Client: The target is a DUF6922 domain-containing protein from Bacteroidota: MKNKDENSKKDIQEEKLSPDISLLRSAVFWDTDINKIDWQKQKRAVIQRVFERGNDFERDVITHFYGSETINRILNEL
The starting antibody Fv, numbered sequentially along each chain, is: VH: QVQLVQSGSEVKKPGASVTVSCKASGYNFTNRFMHWVRQAPGQGLEWIGWINPLNGKTNYGQKFEDRVSMTRETSISTAYMELRSLRSDDTAVYYCLTLVRIDGEYAFYWGQGTLVTVSS VL: DIQMTQSPSTLSASVGDRVTITCRASQTINGFLAWYQQKPGKAPNILIYKASTLRNGVPARFSGGGSGTEFTLTISGLQPDDFATYYCQQSYDTSLTFGQGTKVEIK

Structure prediction before any mutation:
Amino acid sequence: MKNKDENSKKDIQEEKLSPDISLLRSAVFWDTDINKIDWQKQKRAVIQRVFERGNDFERDVITHFYGSETINRILNEL
Amino acid sequence: QVQLVQSGSEVKKPGASVTVSCKASGYNFTNRFMHWVRQAPGQGLEWIGWINPLNGKTNYGQKFEDRVSMTRETSISTAYMELRSLRSDDTAVYYCLTLVRIDGEYAFYWGQGTLVTVSS
Amino acid sequence: DIQMTQSPSTLSASVGDRVTITCRASQTINGFLAWYQQKPGKAPNILIYKASTLRNGVPARFSGGGSGTEFTLTISGLQPDDFATYYCQQSYDTSLTFGQGTKVEIK
Repeated sequence: MKNKDENSKKDIQEEKLSPDISLLRSAVFWDTDINKIDWQKQKRAVIQRVFERGNDFERDVITHFYGSETINRILNEL
Repeated sequence: QVQLVQSGSEVKKPGASVTVSCKASGYNFTNRFMHWVRQAPGQGLEWIGWINPLNGKTNYGQKFEDRVSMTRETSISTAYMELRSLRSDDTAVYYCLTLVRIDGEYAFYWGQGTLVTVSS
Repeated sequence: DIQMTQSPSTLSASVGDRVTITCRASQTINGFLAWYQQKPGKAPNILIYKASTLRNGVPARFSGGGSGTEFTLTISGLQPDDFATYYCQQSYDTSLTFGQGTKVEIK
């Protein structure tokens, strides 16, 4: 089984609205309901939190979602 | 293609230090933590610690905290692990490894290993 | 630290046998578990990630199972190439920890 997301085929042509939250521990976002995060408006806080407290999978998930250039820019601004 | 290429084997005397390098290619070096693991002859795998290559922050296993230093040189995508005050039970193969996702598939990619032999 | 306890330490088996290796985590790790095969002189080679997802190119006789704190690696129809040492590894935490290893030997 190569894909966990049964909707991956449907997502091929759509703009991604959120990362694959099935790979994100709720404990990293203990102060926020993960289903209510505004992934674009809150991207700086998300990136900072995940790189401070996340595991290897979580860092990969948000890097895939935001892109390496965005990750590098935001983390270097801190 | 993801590759982690480590420096060559080392022979050291007790009390010396060793530095192992790990050159990464095929992925964005600064966005992935680099882990170091070792394996003594005939023994299992032992986690040493990680480094965040973007900012140099580290986290070491308790056993190693006072003897290990991890650094990196981002301009050449290379991580370094120094182990100080070597003793004979530090004889092991040292590996670097990192998690990368390629075409939706995750894998920890490992360097080829660096044998460090500590003998008088 | 999340401790990984692997059993058995050594397993004697014949070609064609079904073997099962168990890995227990000291806390729930939500399926963030990998299985590796290692042969002498080589780095560990990943077989399974996320507890049950077989990596591309790994033979279908390997399967992973379990959840929570109890995980298994099963080899159905052991082949000569499968005599090796197997490790579980958690990646739920920011650190990585490994089981002690299971050496699968020819009977």

Consultant: All structures and binding effects here are model predictions, not experimental findings.

Client: What does heavy-chain R101Y + light-chain F32N do?

Consultant: It gives a predicted loss. Heavy-chain R101 in CDR-H3 rests against target H64, and light-chain F32 in CDR-L1 against target L23 and F57. The candidate has no reliable pose, so its contacts are unknown. Removing either the charge or the phenyl ring could be responsible.

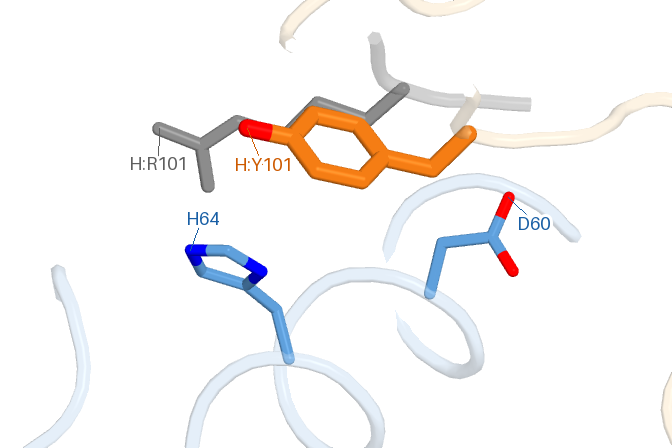
Heavy-chain R101Y near target D60 and H64, with the old side chain gray, the new one orange and target residues blue. In every panel, a dashed line is a polar contact in that particular model; some don't hold up in repeat predictions, and the text doesn't count them.

Client: And heavy-chain R101L alone?

Consultant: This is a poorer predicted binder, again without a dependable pose. Leucine, like tyrosine, lacks arginine's reach and positive charge, which may matter beside target H64 and the acidic D60.

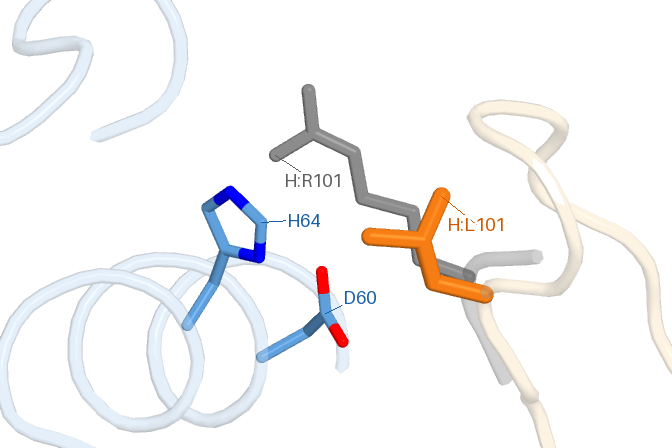
Heavy-chain R101L, overlaid on the earlier pose, near target D60 and H64.

Client: How about heavy-chain T30V + N31S?

Consultant: Predicted binding is about the same, so the parent sequence stays. In CDR-H1, threonine and valine at 30 both just graze target N72. N31 lies against target T63 and hydrogen-bonds to S68, whereas serine only brushes target F51 and T63. Those asparagine contacts seem dispensable.

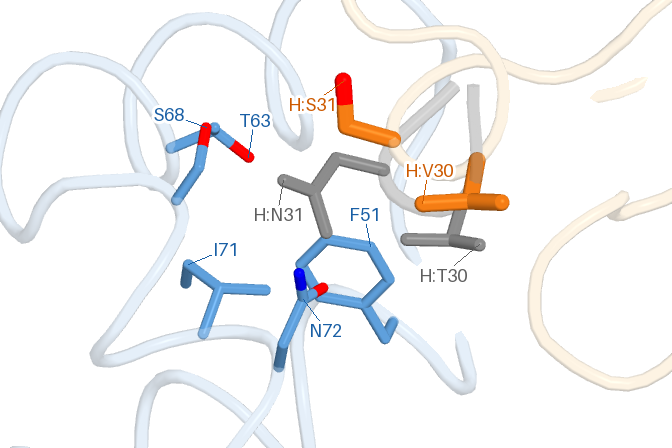
Heavy-chain T30V + N31S near target F51, T63, S68 and N72.

Client: What if the swap is heavy-chain N31D?

Consultant: That is a predicted gain, and it becomes the parent sequence. Aspartate keeps the hydrogen bond to target S68, gives up T63 and sits near the like-charged target E6. Elsewhere, light-chain T94 gains a hydrogen bond to the target G54 backbone, while light-chain F32 loses target L23. A carboxylate may accept serine's hydrogen bond more strongly, but the contacts don't clearly explain the gain.

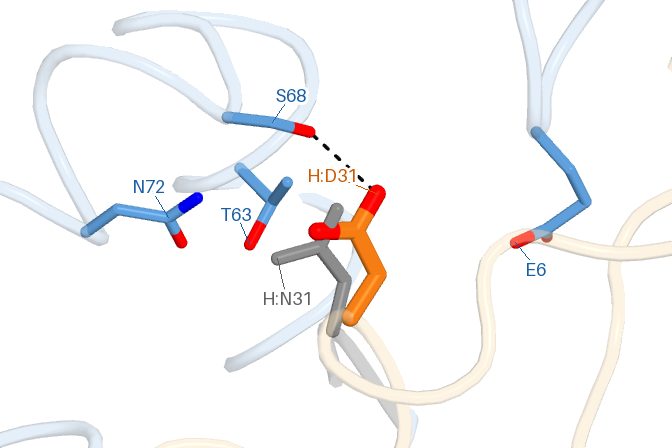
Heavy-chain N31D, with the old binder overlaid on the new pose, near target E6, T63 and S68.

Client: What comes of heavy-chain L99F + Y106W?

Consultant: The candidate is predicted to bind more tightly, and both CDR-H3 swaps carry forward. F99 keeps leucine's contacts with target D56 and F57 and adds D60. W106 retains tyrosine's packing on target F57 and D60 and its hydrogen bond to D60, and also reaches L23. Larger aromatic surfaces probably cover this helix better, though neither swap can take the credit alone.

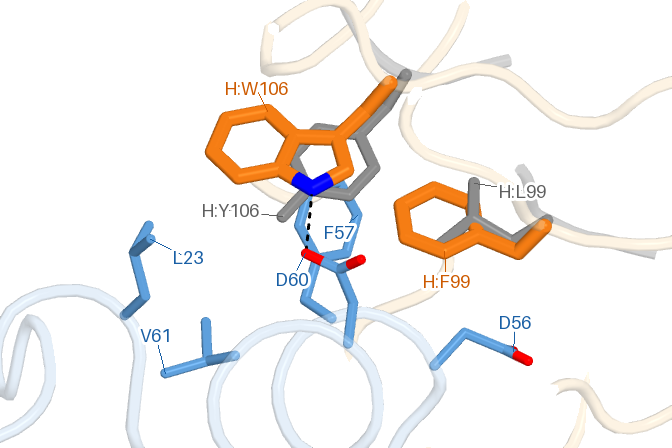
Heavy-chain L99F + Y106W near target L23, D56, F57 and D60.

Client: And light-chain K50P?

Consultant: A large predicted loss follows. K50 in CDR-L2 lies against target F57, where a lysine can offer both hydrocarbon surface and a charge to the ring. Proline removes both and may distort the loop, though the pose is too uncertain to tell.

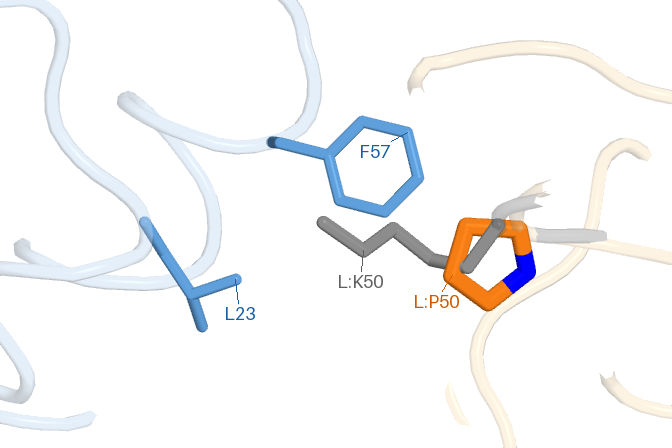
Light-chain K50P, overlaid on the earlier pose, near target L23 and F57.

Client: How does heavy-chain F33W + F99Y fare?

Consultant: It is a much poorer predicted binder. F33 in CDR-H1 packs against target F51 and R59, and F99 against target D56, F57 and D60. No trustworthy pose emerges. Both swaps add bulk, so crowding at either site is plausible.

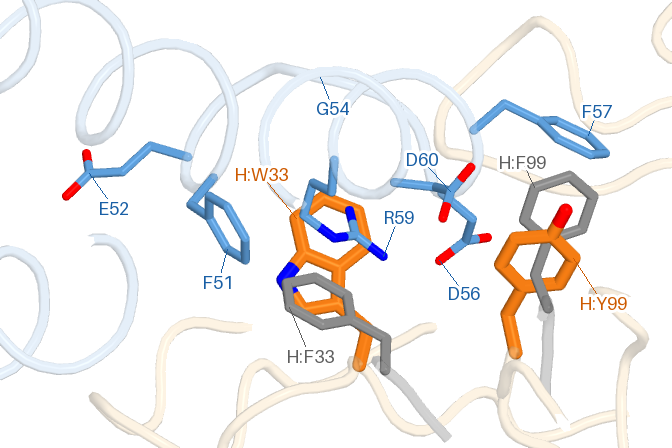
Heavy-chain F33W + F99Y near target F51, D56, F57, R59 and D60.

Client: What about heavy-chain F108R?

Consultant: It is predicted to bind far more weakly. The F108 ring in CDR-H3 sits against target D56. Arginine could in principle pair with that acid, yet the model finds no convincing pose. The ring's shape may matter more here than an opposite charge.

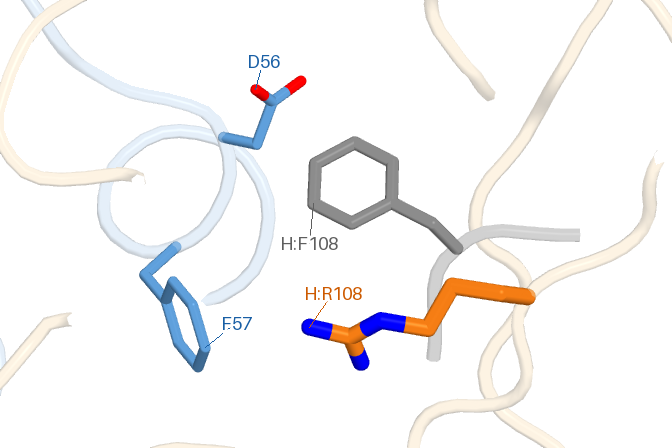
Heavy-chain F108R, overlaid on the earlier pose, near target D56 and F57.

Client: And heavy-chain N55V + F108Y?

Consultant: This is a better predicted binder and the new parent sequence. In CDR-H2, N55 has no lasting target contact, whereas valine meets target L75. Y108 keeps the ring against target D56 and adds a hydrogen bond to it. Both suit their partners chemically, and either could supply the gain.

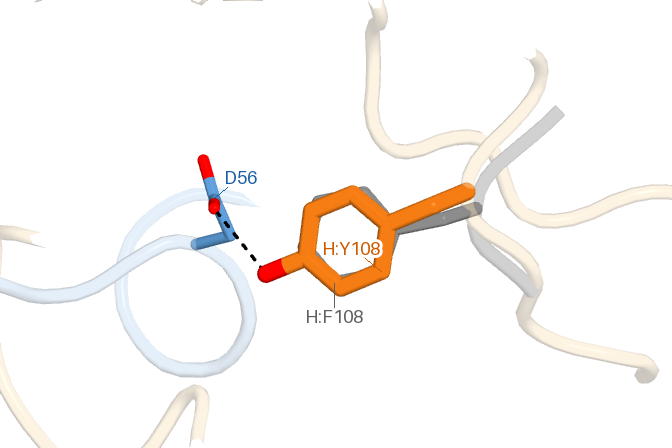
Heavy-chain F108Y near target D56.

Client: What happens with heavy-chain N28T + light-chain F32Y?

Consultant: The result is a predicted loss. Heavy-chain 28 in CDR-H1 makes no consistent target contact with either side chain. Light-chain Y32 stays on target F57 and adds a hydrogen bond to the L23 backbone. These contacts don't account for the decline.

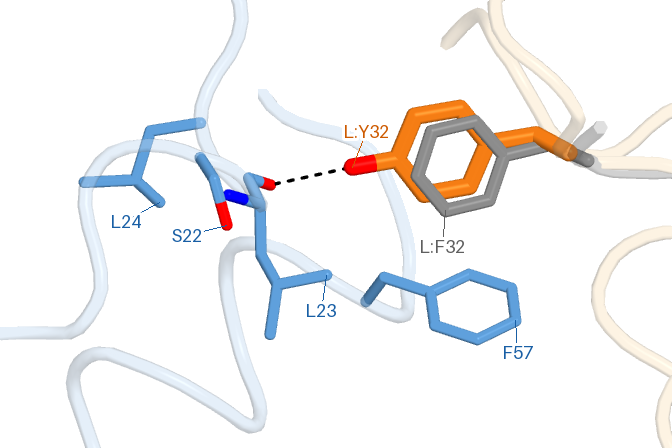
Light-chain F32Y near target L23 and F57.

Client: How about heavy-chain R32G + F99I?

Consultant: That candidate is predicted to bind more weakly. Glycine in CDR-H1 forfeits arginine's salt bridge to target D60. Isoleucine keeps target D56 but loses F57, and heavy-chain Y108 loses its packing and hydrogen bond with D56. The thinner coverage of this helix probably costs binding, with the blame undivided.

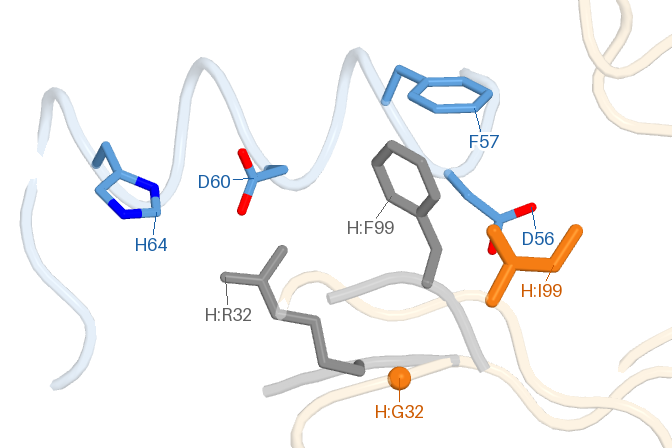
Heavy-chain R32G + F99I near target D56, F57 and D60.

Client: And light-chain N30E + F32Y?

Consultant: There is essentially no predicted change, and neither swap is kept. N30 in CDR-L1 has no stable target contact, and glutamate only skims target R25. Y32 again touches target F57 and bonds to the L23 backbone, now also resting on R25. In neither pairing does that extra hydrogen bond come with a gain.

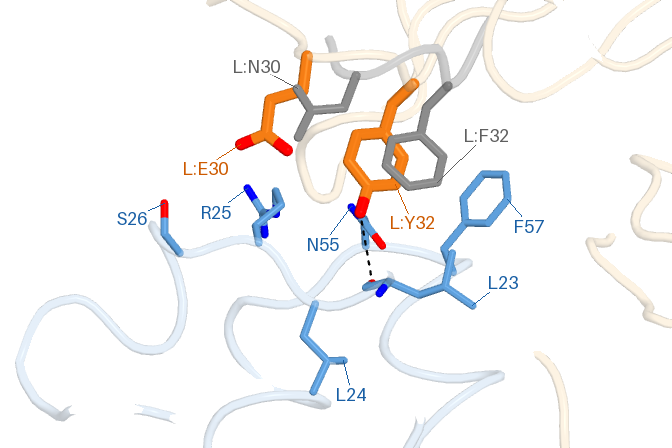
Light-chain N30E + F32Y near target L23, R25 and F57.

Client: What does heavy-chain R32K do?

Consultant: Predicted binding holds level, so the parent sequence keeps arginine. Lysine preserves the salt bridge to target D60, suggesting that either positive side chain serves.

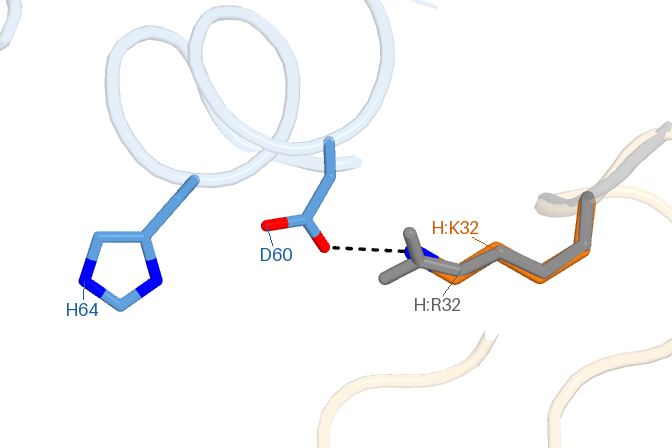
Heavy-chain R32K near target D60 and H64.

Client: What about heavy-chain W106Y + light-chain T94D?

Consultant: Together they bring a large predicted loss. Heavy-chain Y106 keeps tryptophan's packing on target F57 and D60 and the hydrogen bond to D60. In CDR-L3, light-chain D94 trades threonine's bond to the target G54 backbone for a salt bridge with target R59. That bridge may not repay the cost of stripping water from the charges, but the smaller ring could also contribute.

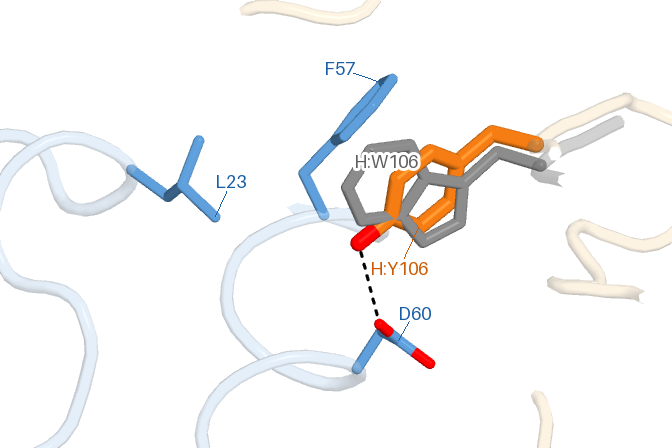
Heavy-chain W106Y near target L23, F57 and D60.

Client: And heavy-chain Y108M + light-chain S91D?

Consultant: This is a far poorer predicted binder, with no credible pose. Methionine lacks the ring and hydroxyl that heavy-chain Y108 presents to target D56. Light-chain S91 in CDR-L3 touches target F57, an unfavorable neighbor for a carboxylate. Either could be damaging.

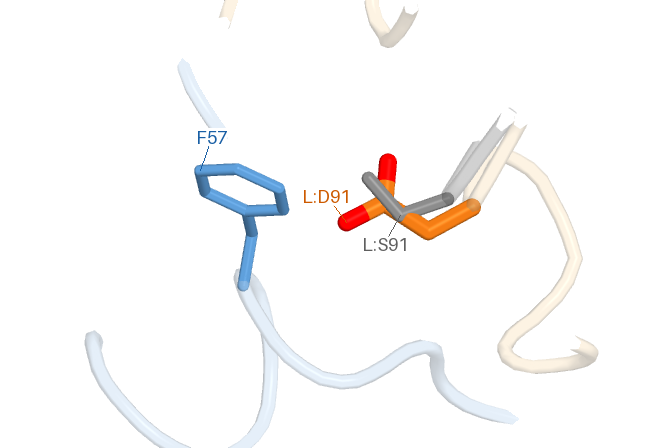
Light-chain S91D, overlaid on the earlier pose, near target F57.

Client: How does heavy-chain L54P + W106G do?

Consultant: It is predicted to bind much more weakly. Proline in CDR-H2 keeps leucine's contact with target L75 but loses N72. Glycine gives up all of tryptophan's contacts with target F57 and D60, and light-chain T94 loses its bond to target G54. Heavy-chain T30 gains a hydrogen bond to target N72 and heavy-chain F99 touches D60, apparently too little to compensate. The missing indole is a likely cause, though proline may share the blame.

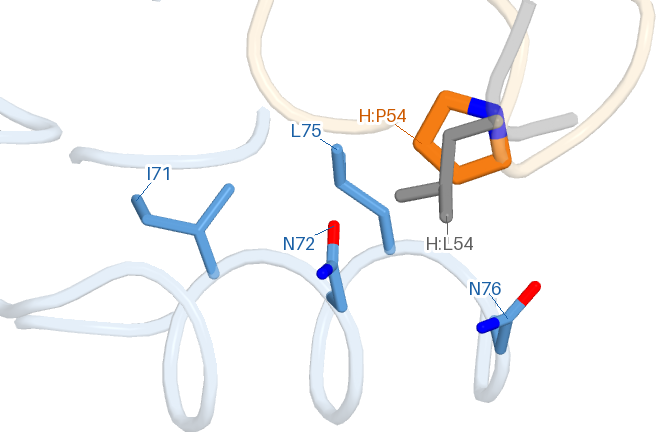
Heavy-chain L54P near target N72 and L75.

Client: And light-chain F32M + D93Y?

Consultant: The predicted loss is large, and the pose shifts. Methionine still touches target F57, but without a ring. In CDR-L3, tyrosine replaces aspartate's salt bridge to target R25 with glancing contacts to R25 and N55. The bridge may help hold the binder in place, although neither swap is isolated.

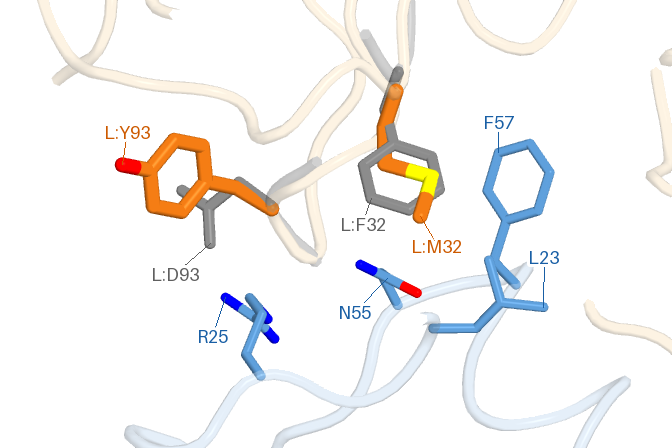
Light-chain F32M + D93Y near target R25, N55 and F57.

Client: Which design comes out best overall?

Consultant: The parent sequence carrying heavy-chain N31D + N55V + L99F + Y106W + F108Y, with the light-chain sequence unchanged. It is a much better predicted binder than the start, with a confidently modelled interface: VH: QVQLVQSGSEVKKPGASVTVSCKASGYNFTDRFMHWVRQAPGQGLEWIGWINPLVGKTNYGQKFEDRVSMTRETSISTAYMELRSLRSDDTAVYYCLTFVRIDGEWAYYWGQGTLVTVSS VL: DIQMTQSPSTLSASVGDRVTITCRASQTINGFLAWYQQKPGKAPNILIYKASTLRNGVPARFSGGGSGTEFTLTISGLQPDDFATYYCQQSYDTSLTFGQGTKVEIK

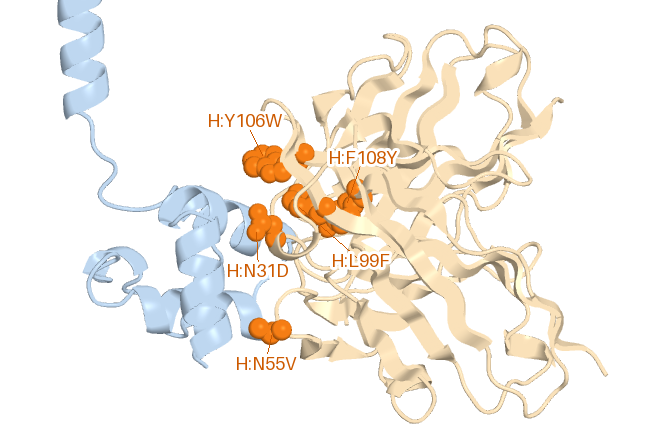
The final complex, with the target pale blue, the binder pale orange and side chains that differ from the start as orange spheres.

Client: So what does this target want from a binder?

Consultant: The predictions favor aromatic cover and well-placed hydrogen bonds along the target helix bearing D56, F57 and D60. Heavy-chain F99 and W106 and light-chain F32, K50 and S91 surround target F57. Heavy-chain H35 and Y108 hydrogen-bond to target D56. Target D60 takes a hydrogen bond from heavy-chain W106 and salt bridges from heavy-chain R32, where lysine also serves, and R101, which in the final model also bonds to target H64.

Around that core, they favor heavy-chain F33 against target F51 and R59, aliphatic side chains at heavy-chain 54 and 55 against target L75, and aspartate at heavy-chain 31 for target S68. Light-chain Y92, D93 and T94 hold the target's loop residues R25, G54 and N55.

They disfavor leucine at heavy-chain 101, arginine at heavy-chain 108 and proline at light-chain 50. On the less certain evidence of paired swaps, they also disfavor further bulk at heavy-chain 33 and 99, removing the rings at heavy-chain 99, 106 and 108, adding acids at light-chain 91 and 94, and losing the acid at light-chain 93. An added hydrogen bond or salt bridge does not by itself ensure a predicted gain.